# Side-chain changes in a nanobody designed against a LytTR domain protein

The target is a LytTR family DNA-binding domain-containing protein from Flavobacteriaceae, possibly a single domain of it.

Target sequence: MKLEDISYFKADDRYVALYTKDEKYLIEEPLSQLEQKLPEYFLRVHKGVIINTEFVKNVQKYFNSRFIITLKDSTAITTGRSYNDAVKRWMNL

The target site combines strand residues K57 to K61 and F67, helical residues T53 to F55, W90 and M91, and loop residues V56, N92 and L93. The binder is a nanobody, numbered sequentially rather than by an antibody scheme.

Starting sequence: QVQLQESGGGLVQAGGSLRLSCTVSGRIDDNNGMGWFRQAAGKGREFVAAMNWGGDNTYHTDSVKGRFTISKDSAKNTMYLQMNSLKPEDTAVYYCAHSSSLGLLRRPENYDNWGQGTQVTVSS

Structure prediction before any mutation:
Amino acid sequence: MKLEDISYFKADDRYVALYTKDEKYLIEEPLSQLEQKLPEYFLRVHKGVIINTEFVKNVQKYFNSRFIITLKDSTAITTGRSYNDAVKRWMNL
Amino acid sequence: QVQLQESGGGLVQAGGSLRLSCTVSGRIDDNNGMGWFRQAAGKGREFVAAMNWGGDNTYHTDSVKGRFTISKDSAKNTMYLQMNSLKPEDTAVYYCAHSSSLGLLRRPENYDNWGQGTQVTVSS
Repeated sequence: MKLEDISYFKADDRYVALYTKDEKYLIEEPLSQLEQKLPEYFLRVHKGVIINTEFVKNVQKYFNSRFIITLKDSTAITTGRSYNDAVKRWMNL
Repeated sequence: QVQLQESGGGLVQAGGSLRLSCTVSGRIDDNNGMGWFRQAAGKGREFVAAMNWGGDNTYHTDSVKGRFTISKDSAKNTMYLQMNSLKPEDTAVYYCAHSSSLGLLRRPENYDNWGQGTQVTVSS
């Protein structure tokens, strides 16, 4: 499995769910460790979510300077307030 | 789906000014981005300037910064590019473009709709 095929990671109880186009996988590595290892085109946007920014379809404003990020598979993620600066910095690229 | 119509191109002497207009038909709101790109003969399409339609962020490529200003008139659903101190290097077909998303407005692949273009020719 190539990293470029992963659309996002999401905290799932005791595990992290890794999503590709067709599949969901459970891994034991926490998001904080994944964030340090992953290429820069992955972005943590919520305490429980890391996205592949190459899979972003749409970004819309939400309350409290947050955003709704919709991925190419139509998955929608509301960003966490503590991630506003990182998300804004990425959007200005 | 939006449609875009550029106008205001033409022939101008170096040092002169032009204002391009891009009239937008269809729905456009504060979650949309608008941009100007240009393409000189035999070259690829180059980012010139962009803005969020909400008016909170504008971007310009370095070679036009201080000379070109992007702006809008929301009541007329129109975006503008004021081009001052024009140089022969600014000669190109200028395109306006629309994105249904915020962010990454310097990248042409992030735009959903494009105008047909208007020629700007700057003579020396």

Binder CDR3 initially runs along target N58 to K61 and reaches W90 to L93, while CDR1 meets Q60 and K61, and CDR2 meets K61 and N92. All structures and effects described here are model predictions, and real binding may differ. Each step is compared with the current lead, the best design up to that point.

## Step 1: D56Y

D56Y in CDR2 sharply decreases predicted affinity. Binder D56 forms a salt bridge with target K61, whereas the tyrosine variant has no reliable placement. Losing the negative charge opposite the lysine is a likely cause.

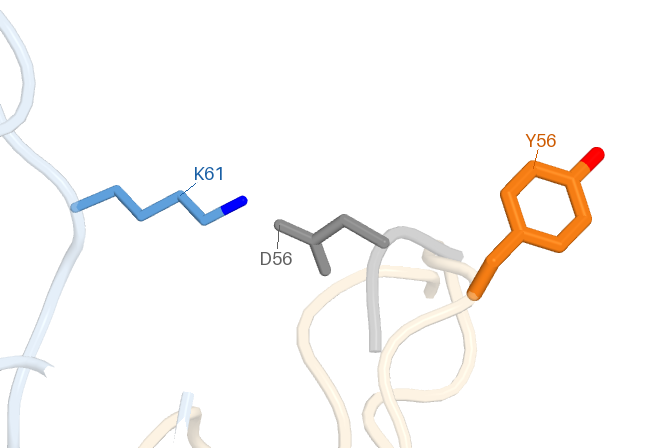
D56Y near target K61, with the old side chain gray, the new one orange and target residues blue. These views use one predicted model apiece and draw its polar contacts as dashes; the text counts only contacts that most of the models share.

## Step 2: L102S

L102S in CDR3 gives a much poorer predicted binder. The leucine packs against target V59, Q60, K61 and F67, and its backbone hydrogen-bonds to that of V59. Serine leaves the complex uncertain, probably because it is too small to cover this surface.

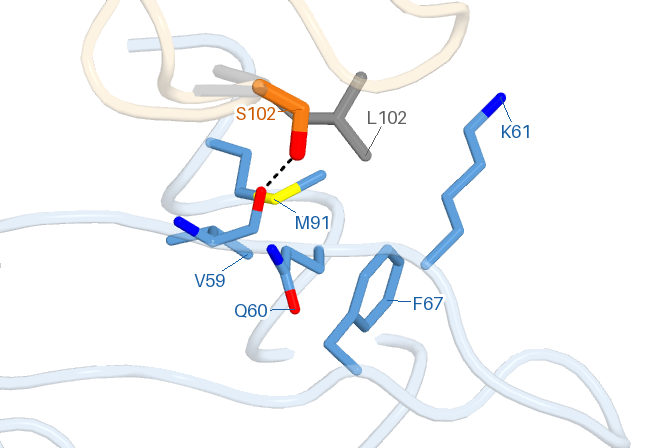
L102S with target V59, Q60, K61 and F67.

## Step 3: R107D

With R107D in CDR3, the design ranks far worse. The arginine only grazes target L93, and the charge-reversed variant cannot be placed with confidence. So faint a contact does not explain the loss.

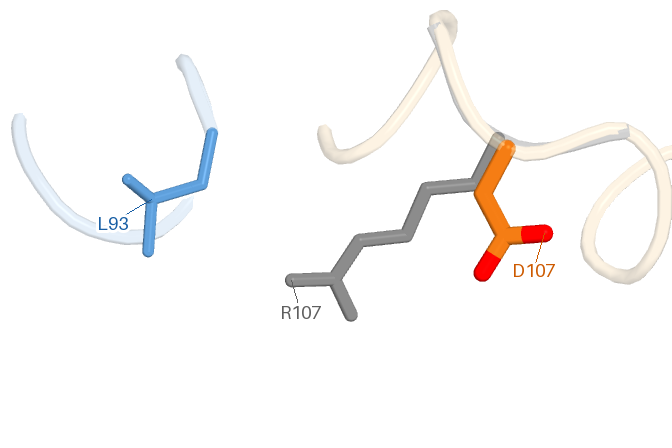
R107D near target L93, overlaid on the earlier pose.

## Step 4: G103L

G103L in CDR3 greatly reduces predicted binding. The glycine lightly brushes target M91, and leucine yields no dependable complex. The loop may lack room for a side chain here, or need glycine's backbone freedom.

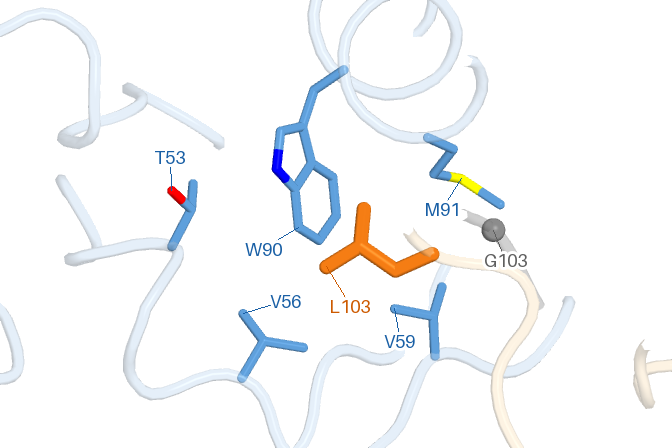
G103L near target V59, W90 and M91, overlaid on the earlier pose.

## Step 5: L104Y

L104Y in CDR3 ranks far worse. The leucine rests against target W90, M91 and L93, with a backbone hydrogen bond to M91. Tyrosine leaves the binding mode unresolved, suggesting that its ring is too bulky for this hydrophobic patch.

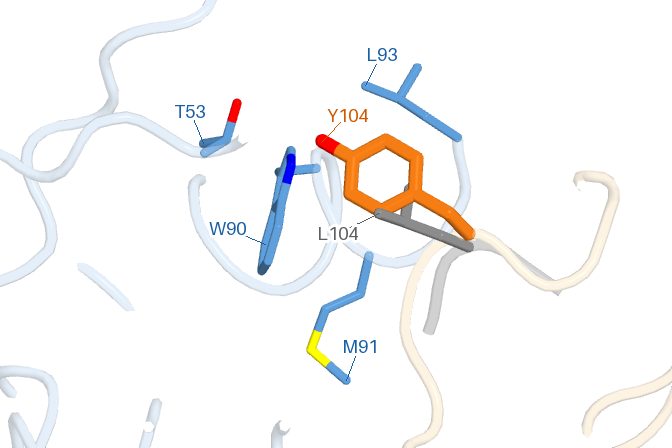
L104Y near target W90, M91 and L93, overlaid on the earlier pose.

## Step 6: R107Q

Predicted affinity falls steeply with R107Q. Glutamine removes the positive charge without reversing it, yet also gives no trustworthy structure. Arginine's charge or reach may matter, although its marginal contact with target L93 does not show how.

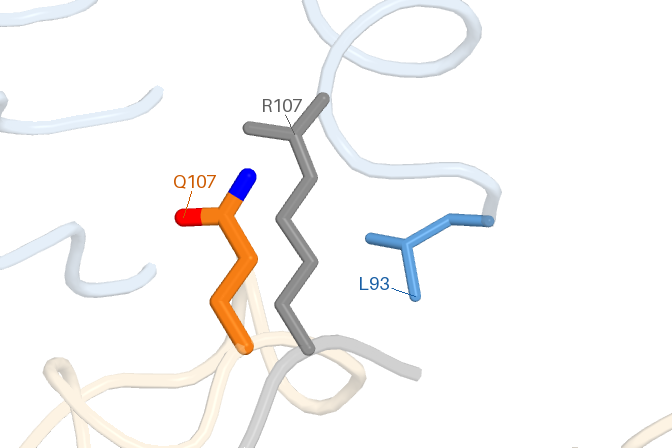
R107Q beside target L93.

## Step 7: L102Y

L102Y improves predicted binding and becomes the current lead. Tyrosine keeps the backbone bond to target V59 and the packing against Q60, K61 and F67, while trading side-chain contact with V59 for L93. Its broad ring plausibly suits F67 and the aliphatic stem of K61.

The surroundings also adjust. Binder L104 now reaches target V56 and V59. Binder N31 packs against K61, giving up its Q60 contact and its hydrogen bond to the K61 backbone, and binder S100 loses its backbone bond to N58.

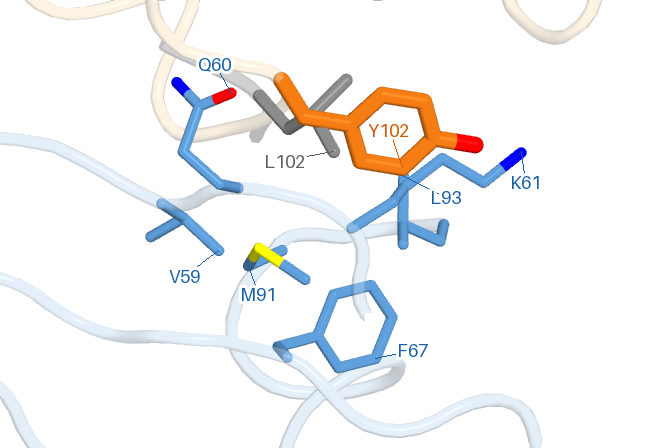
L102Y with target V59, Q60, K61, F67 and L93.

## Step 8: Y102V

Y102V is a far poorer predicted binder than the current lead. Tyrosine spans target Q60, K61, F67 and L93, but valine supports no clear binding mode. Though hydrophobic, it is probably too short, and its branching close to the backbone may fit badly.

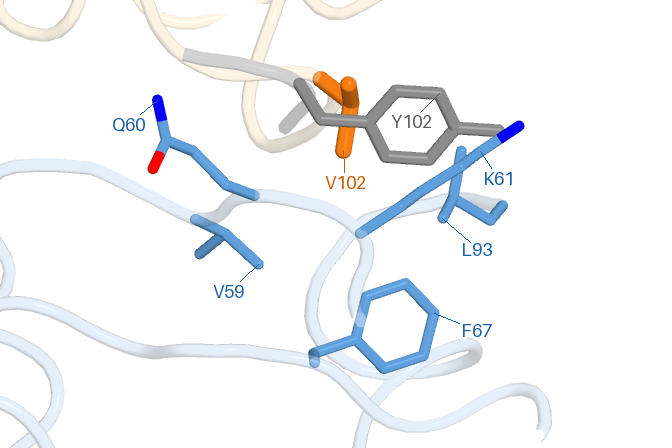
Y102V with target V59, Q60, K61, F67 and L93.

## Step 9: L104F

L104F decreases predicted affinity. Leucine in the current lead contacts target V56, V59 and W90, and phenylalanine exchanges V56 for M91. Binder S100 and S101 lose a hydrogen bond and a packing contact with target N58, respectively, and binder N110 loses its bond to the K57 backbone. The larger ring may lever CDR3 away from the strand.

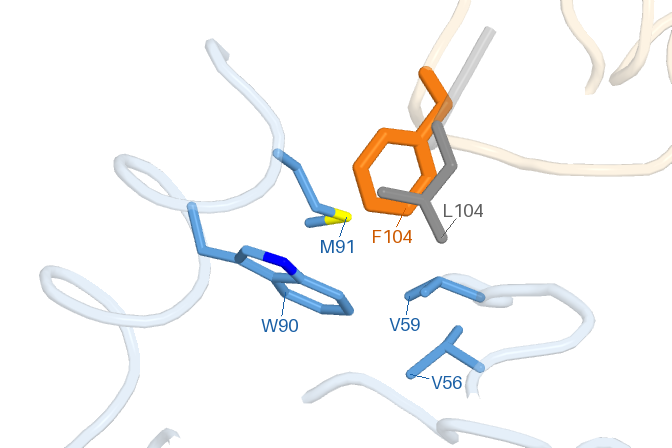
L104F with target V56, V59, W90 and M91.

## Step 10: G103P

The G103P variant ranks far below the current lead. Glycine just reaches target V59 and M91, and with proline the model cannot settle on a complex. Proline restricts the backbone and removes its NH, so this result also fits a need for a compact, flexible residue.

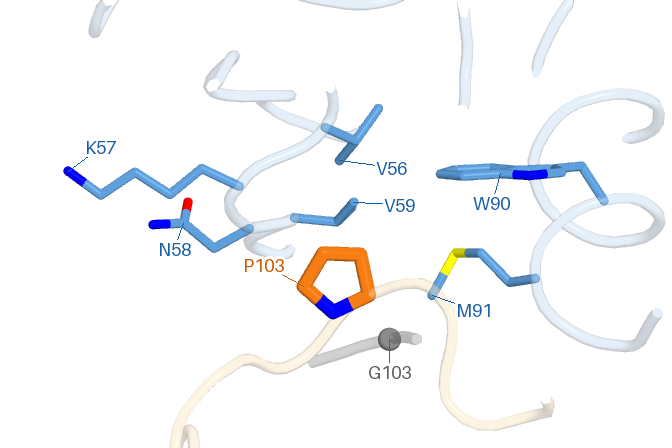
G103P with target V56, V59, W90 and M91.

## Step 11: Y102Q

Y102Q strongly reduces predicted binding. Tyrosine's packing against target Q60, K61, F67 and L93 gives way to an uncertain structure. Glutamine has length but little nonpolar surface, which probably makes it a poor partner for F67.

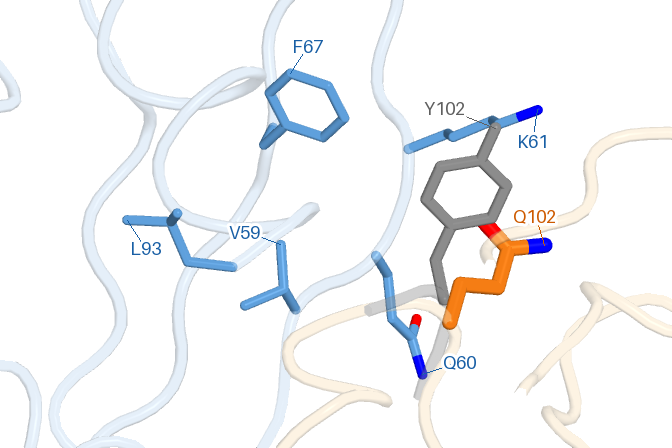
Y102Q with target Q60, K61, F67 and L93.

## Step 12: L104A

Predicted affinity increases greatly with L104A, which joins Y102 in the current lead. Alanine gives up leucine's contacts with target V56 and V59 and keeps only W90. Binder R107 now packs against target E54, and binder N110 packs against K57 in place of bonding to its backbone.

The smaller side chain may let the later part of CDR3 settle against the target. This fits the worse results with phenylalanine and tyrosine at position 104.

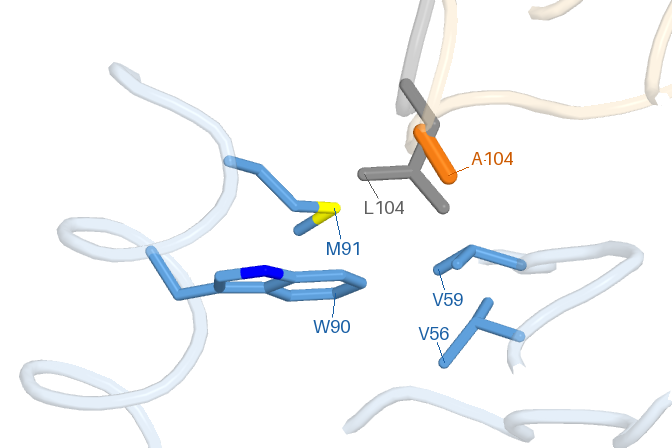
L104A with target V56, V59, W90 and M91.

## Step 13: S101E

S101E in CDR3 makes a much poorer predicted binder. Serine packs against target N58 and hydrogen-bonds to the V59 backbone, while glutamate gives no credible placement. It probably crowds the strand and cannot donate a hydrogen bond as the hydroxyl can.

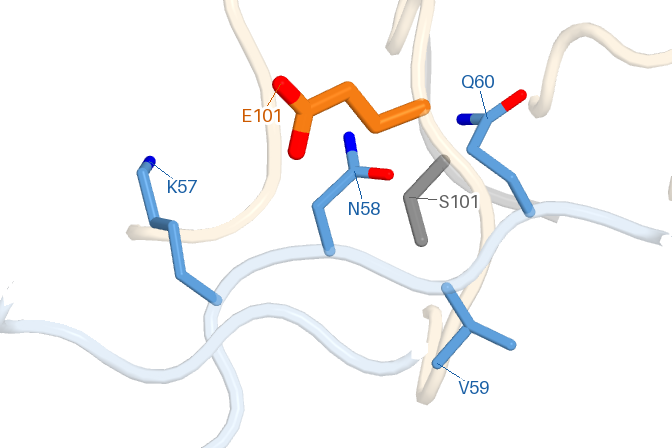
S101E near target K57 to Q60, overlaid on the earlier pose.

## Step 14: N57R

N57R in CDR2 ranks far worse. Binder N57 packs against target L93, but with arginine the nanobody shifts and the new side chain merely skims target R89 and N92. The longer residue may not fit the original arrangement.

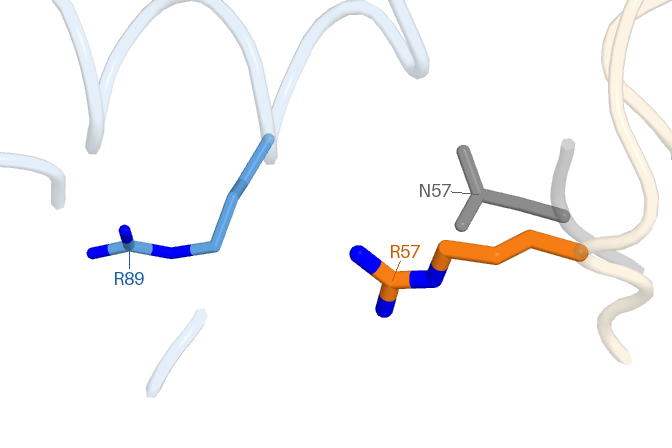
N57R near target R89, with the old binder overlaid on the new pose.

## Step 15: Y102F

Predicted binding is greatly reduced by Y102F. In the current lead, tyrosine packs against target K61 and F67 and keeps its backbone bond to V59. Removing only the hydroxyl leaves the complex in doubt. The contacts do not explain this, since the hydroxyl has no identified partner and leucine was tolerated in the starting design.

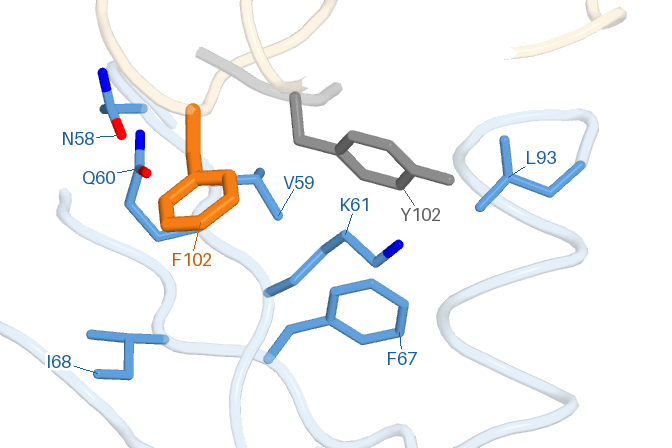
Y102F near target V59, K61 and F67, overlaid on the earlier pose.

## Step 16: D56L

D56L causes a large drop in predicted affinity. Leucine resembles aspartate in shape but cannot form the salt bridge to target K61, and no reliable complex emerges. Together with D56Y, this points to charge as the important property.

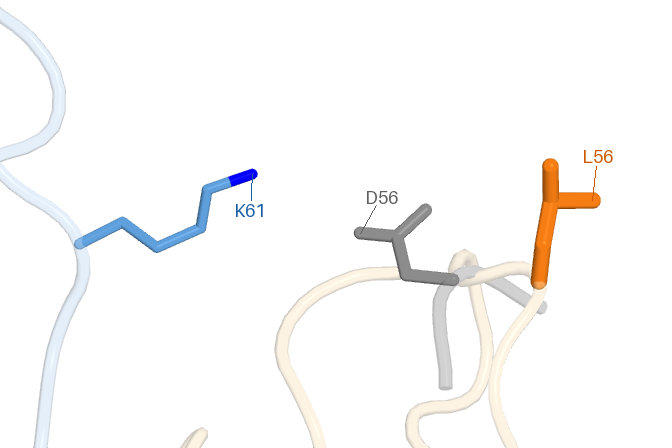
D56L near target K61, overlaid on the earlier pose.

## Step 17: N57I

N57I ranks much worse. Binder N57 lies against target L93, a seemingly suitable neighbor for isoleucine, yet the variant's placement is uncertain. Asparagine's polarity or backbone preferences may matter to CDR2, but the contacts leave this open.

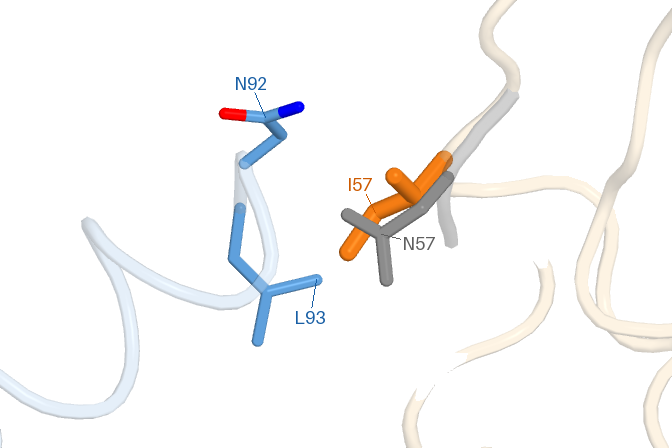
N57I near target N92 and L93, overlaid on the earlier pose.

## Step 18: N110D

With N110D in CDR3, predicted binding is much weaker. Asparagine hydrogen-bonds to the backbone of target V56 and packs against K57, whereas aspartate yields no well-defined complex. It cannot donate to a backbone carbonyl, a loss that may outweigh any attraction to the lysine.

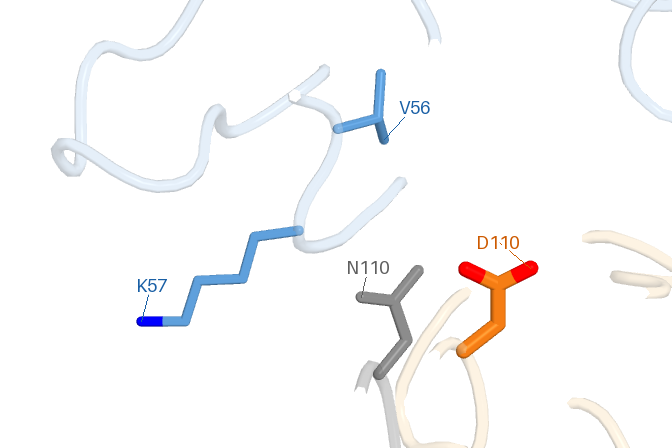
N110D with target V56 and K57.

## Step 19: N57Y

N57Y gives a far poorer predicted binder. Asparagine's contact with target L93 is replaced by an unresolved binding mode. As with arginine and isoleucine, a bulkier residue appears unsuitable, though the reason remains uncertain.

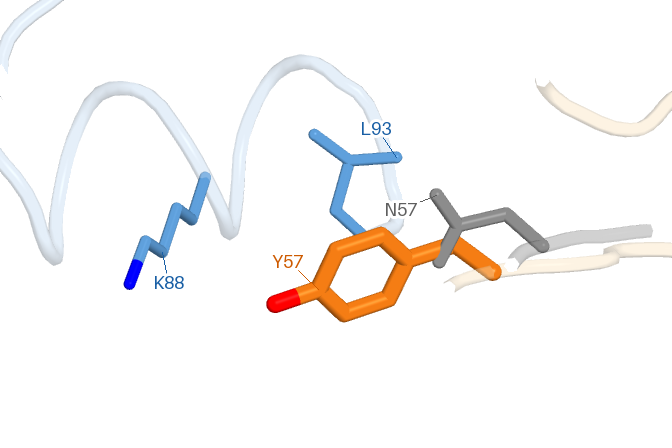
N57Y near target K88 and L93, overlaid on the earlier pose.

## The best design

The best design carries L102Y and L104A. It ranks far better than the starting nanobody, and its interface is predicted with confidence.

Final sequence: QVQLQESGGGLVQAGGSLRLSCTVSGRIDDNNGMGWFRQAAGKGREFVAAMNWGGDNTYHTDSVKGRFTISKDSAKNTMYLQMNSLKPEDTAVYYCAHSSSYGALRRPENYDNWGQGTQVTVSS

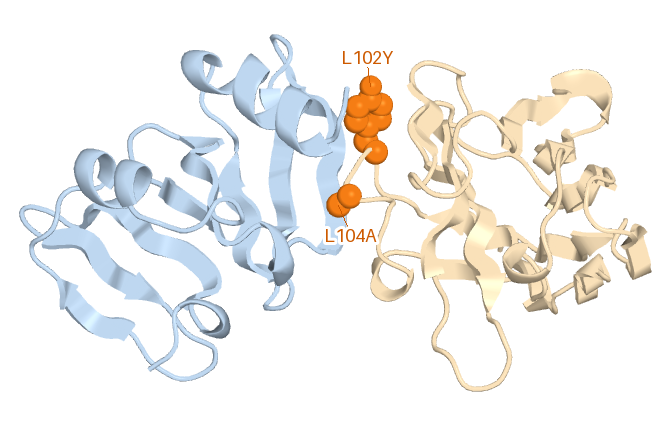
The final complex, with the target pale blue, the binder pale orange and the changed side chains as orange spheres.

## What the predictions favor for this target

The predictions favor a CDR3 that follows the target from T53 to K61, often bonding to its backbone. Binder S100 bonds to N58 and Q60, S101 and Y102 to V59, E109 to K57, and N110 to V56. Binder R107 packs against E54 and bonds to the backbone of T53, E54 and V56, although its substitutions were tested before these contacts appeared. A small hydroxyl at 101, arginine at 107 and an amide at 110 are preferred, and acidic replacements rank far worse at each.

Binder position 102 favors tyrosine against target K61 and F67. Leucine ranks lower, and serine, valine, glutamine and even phenylalanine are best avoided. Position 103 favors glycine over leucine or proline. With Y102 present, position 104 does best with a small alanine against target W90, and aromatic rings there reduce predicted binding.

Outside CDR3, binder N31 packs against target K61. The predictions favor keeping the negative charge of binder D56 opposite that same lysine, and keeping the compact, polar binder N57 beside target L93.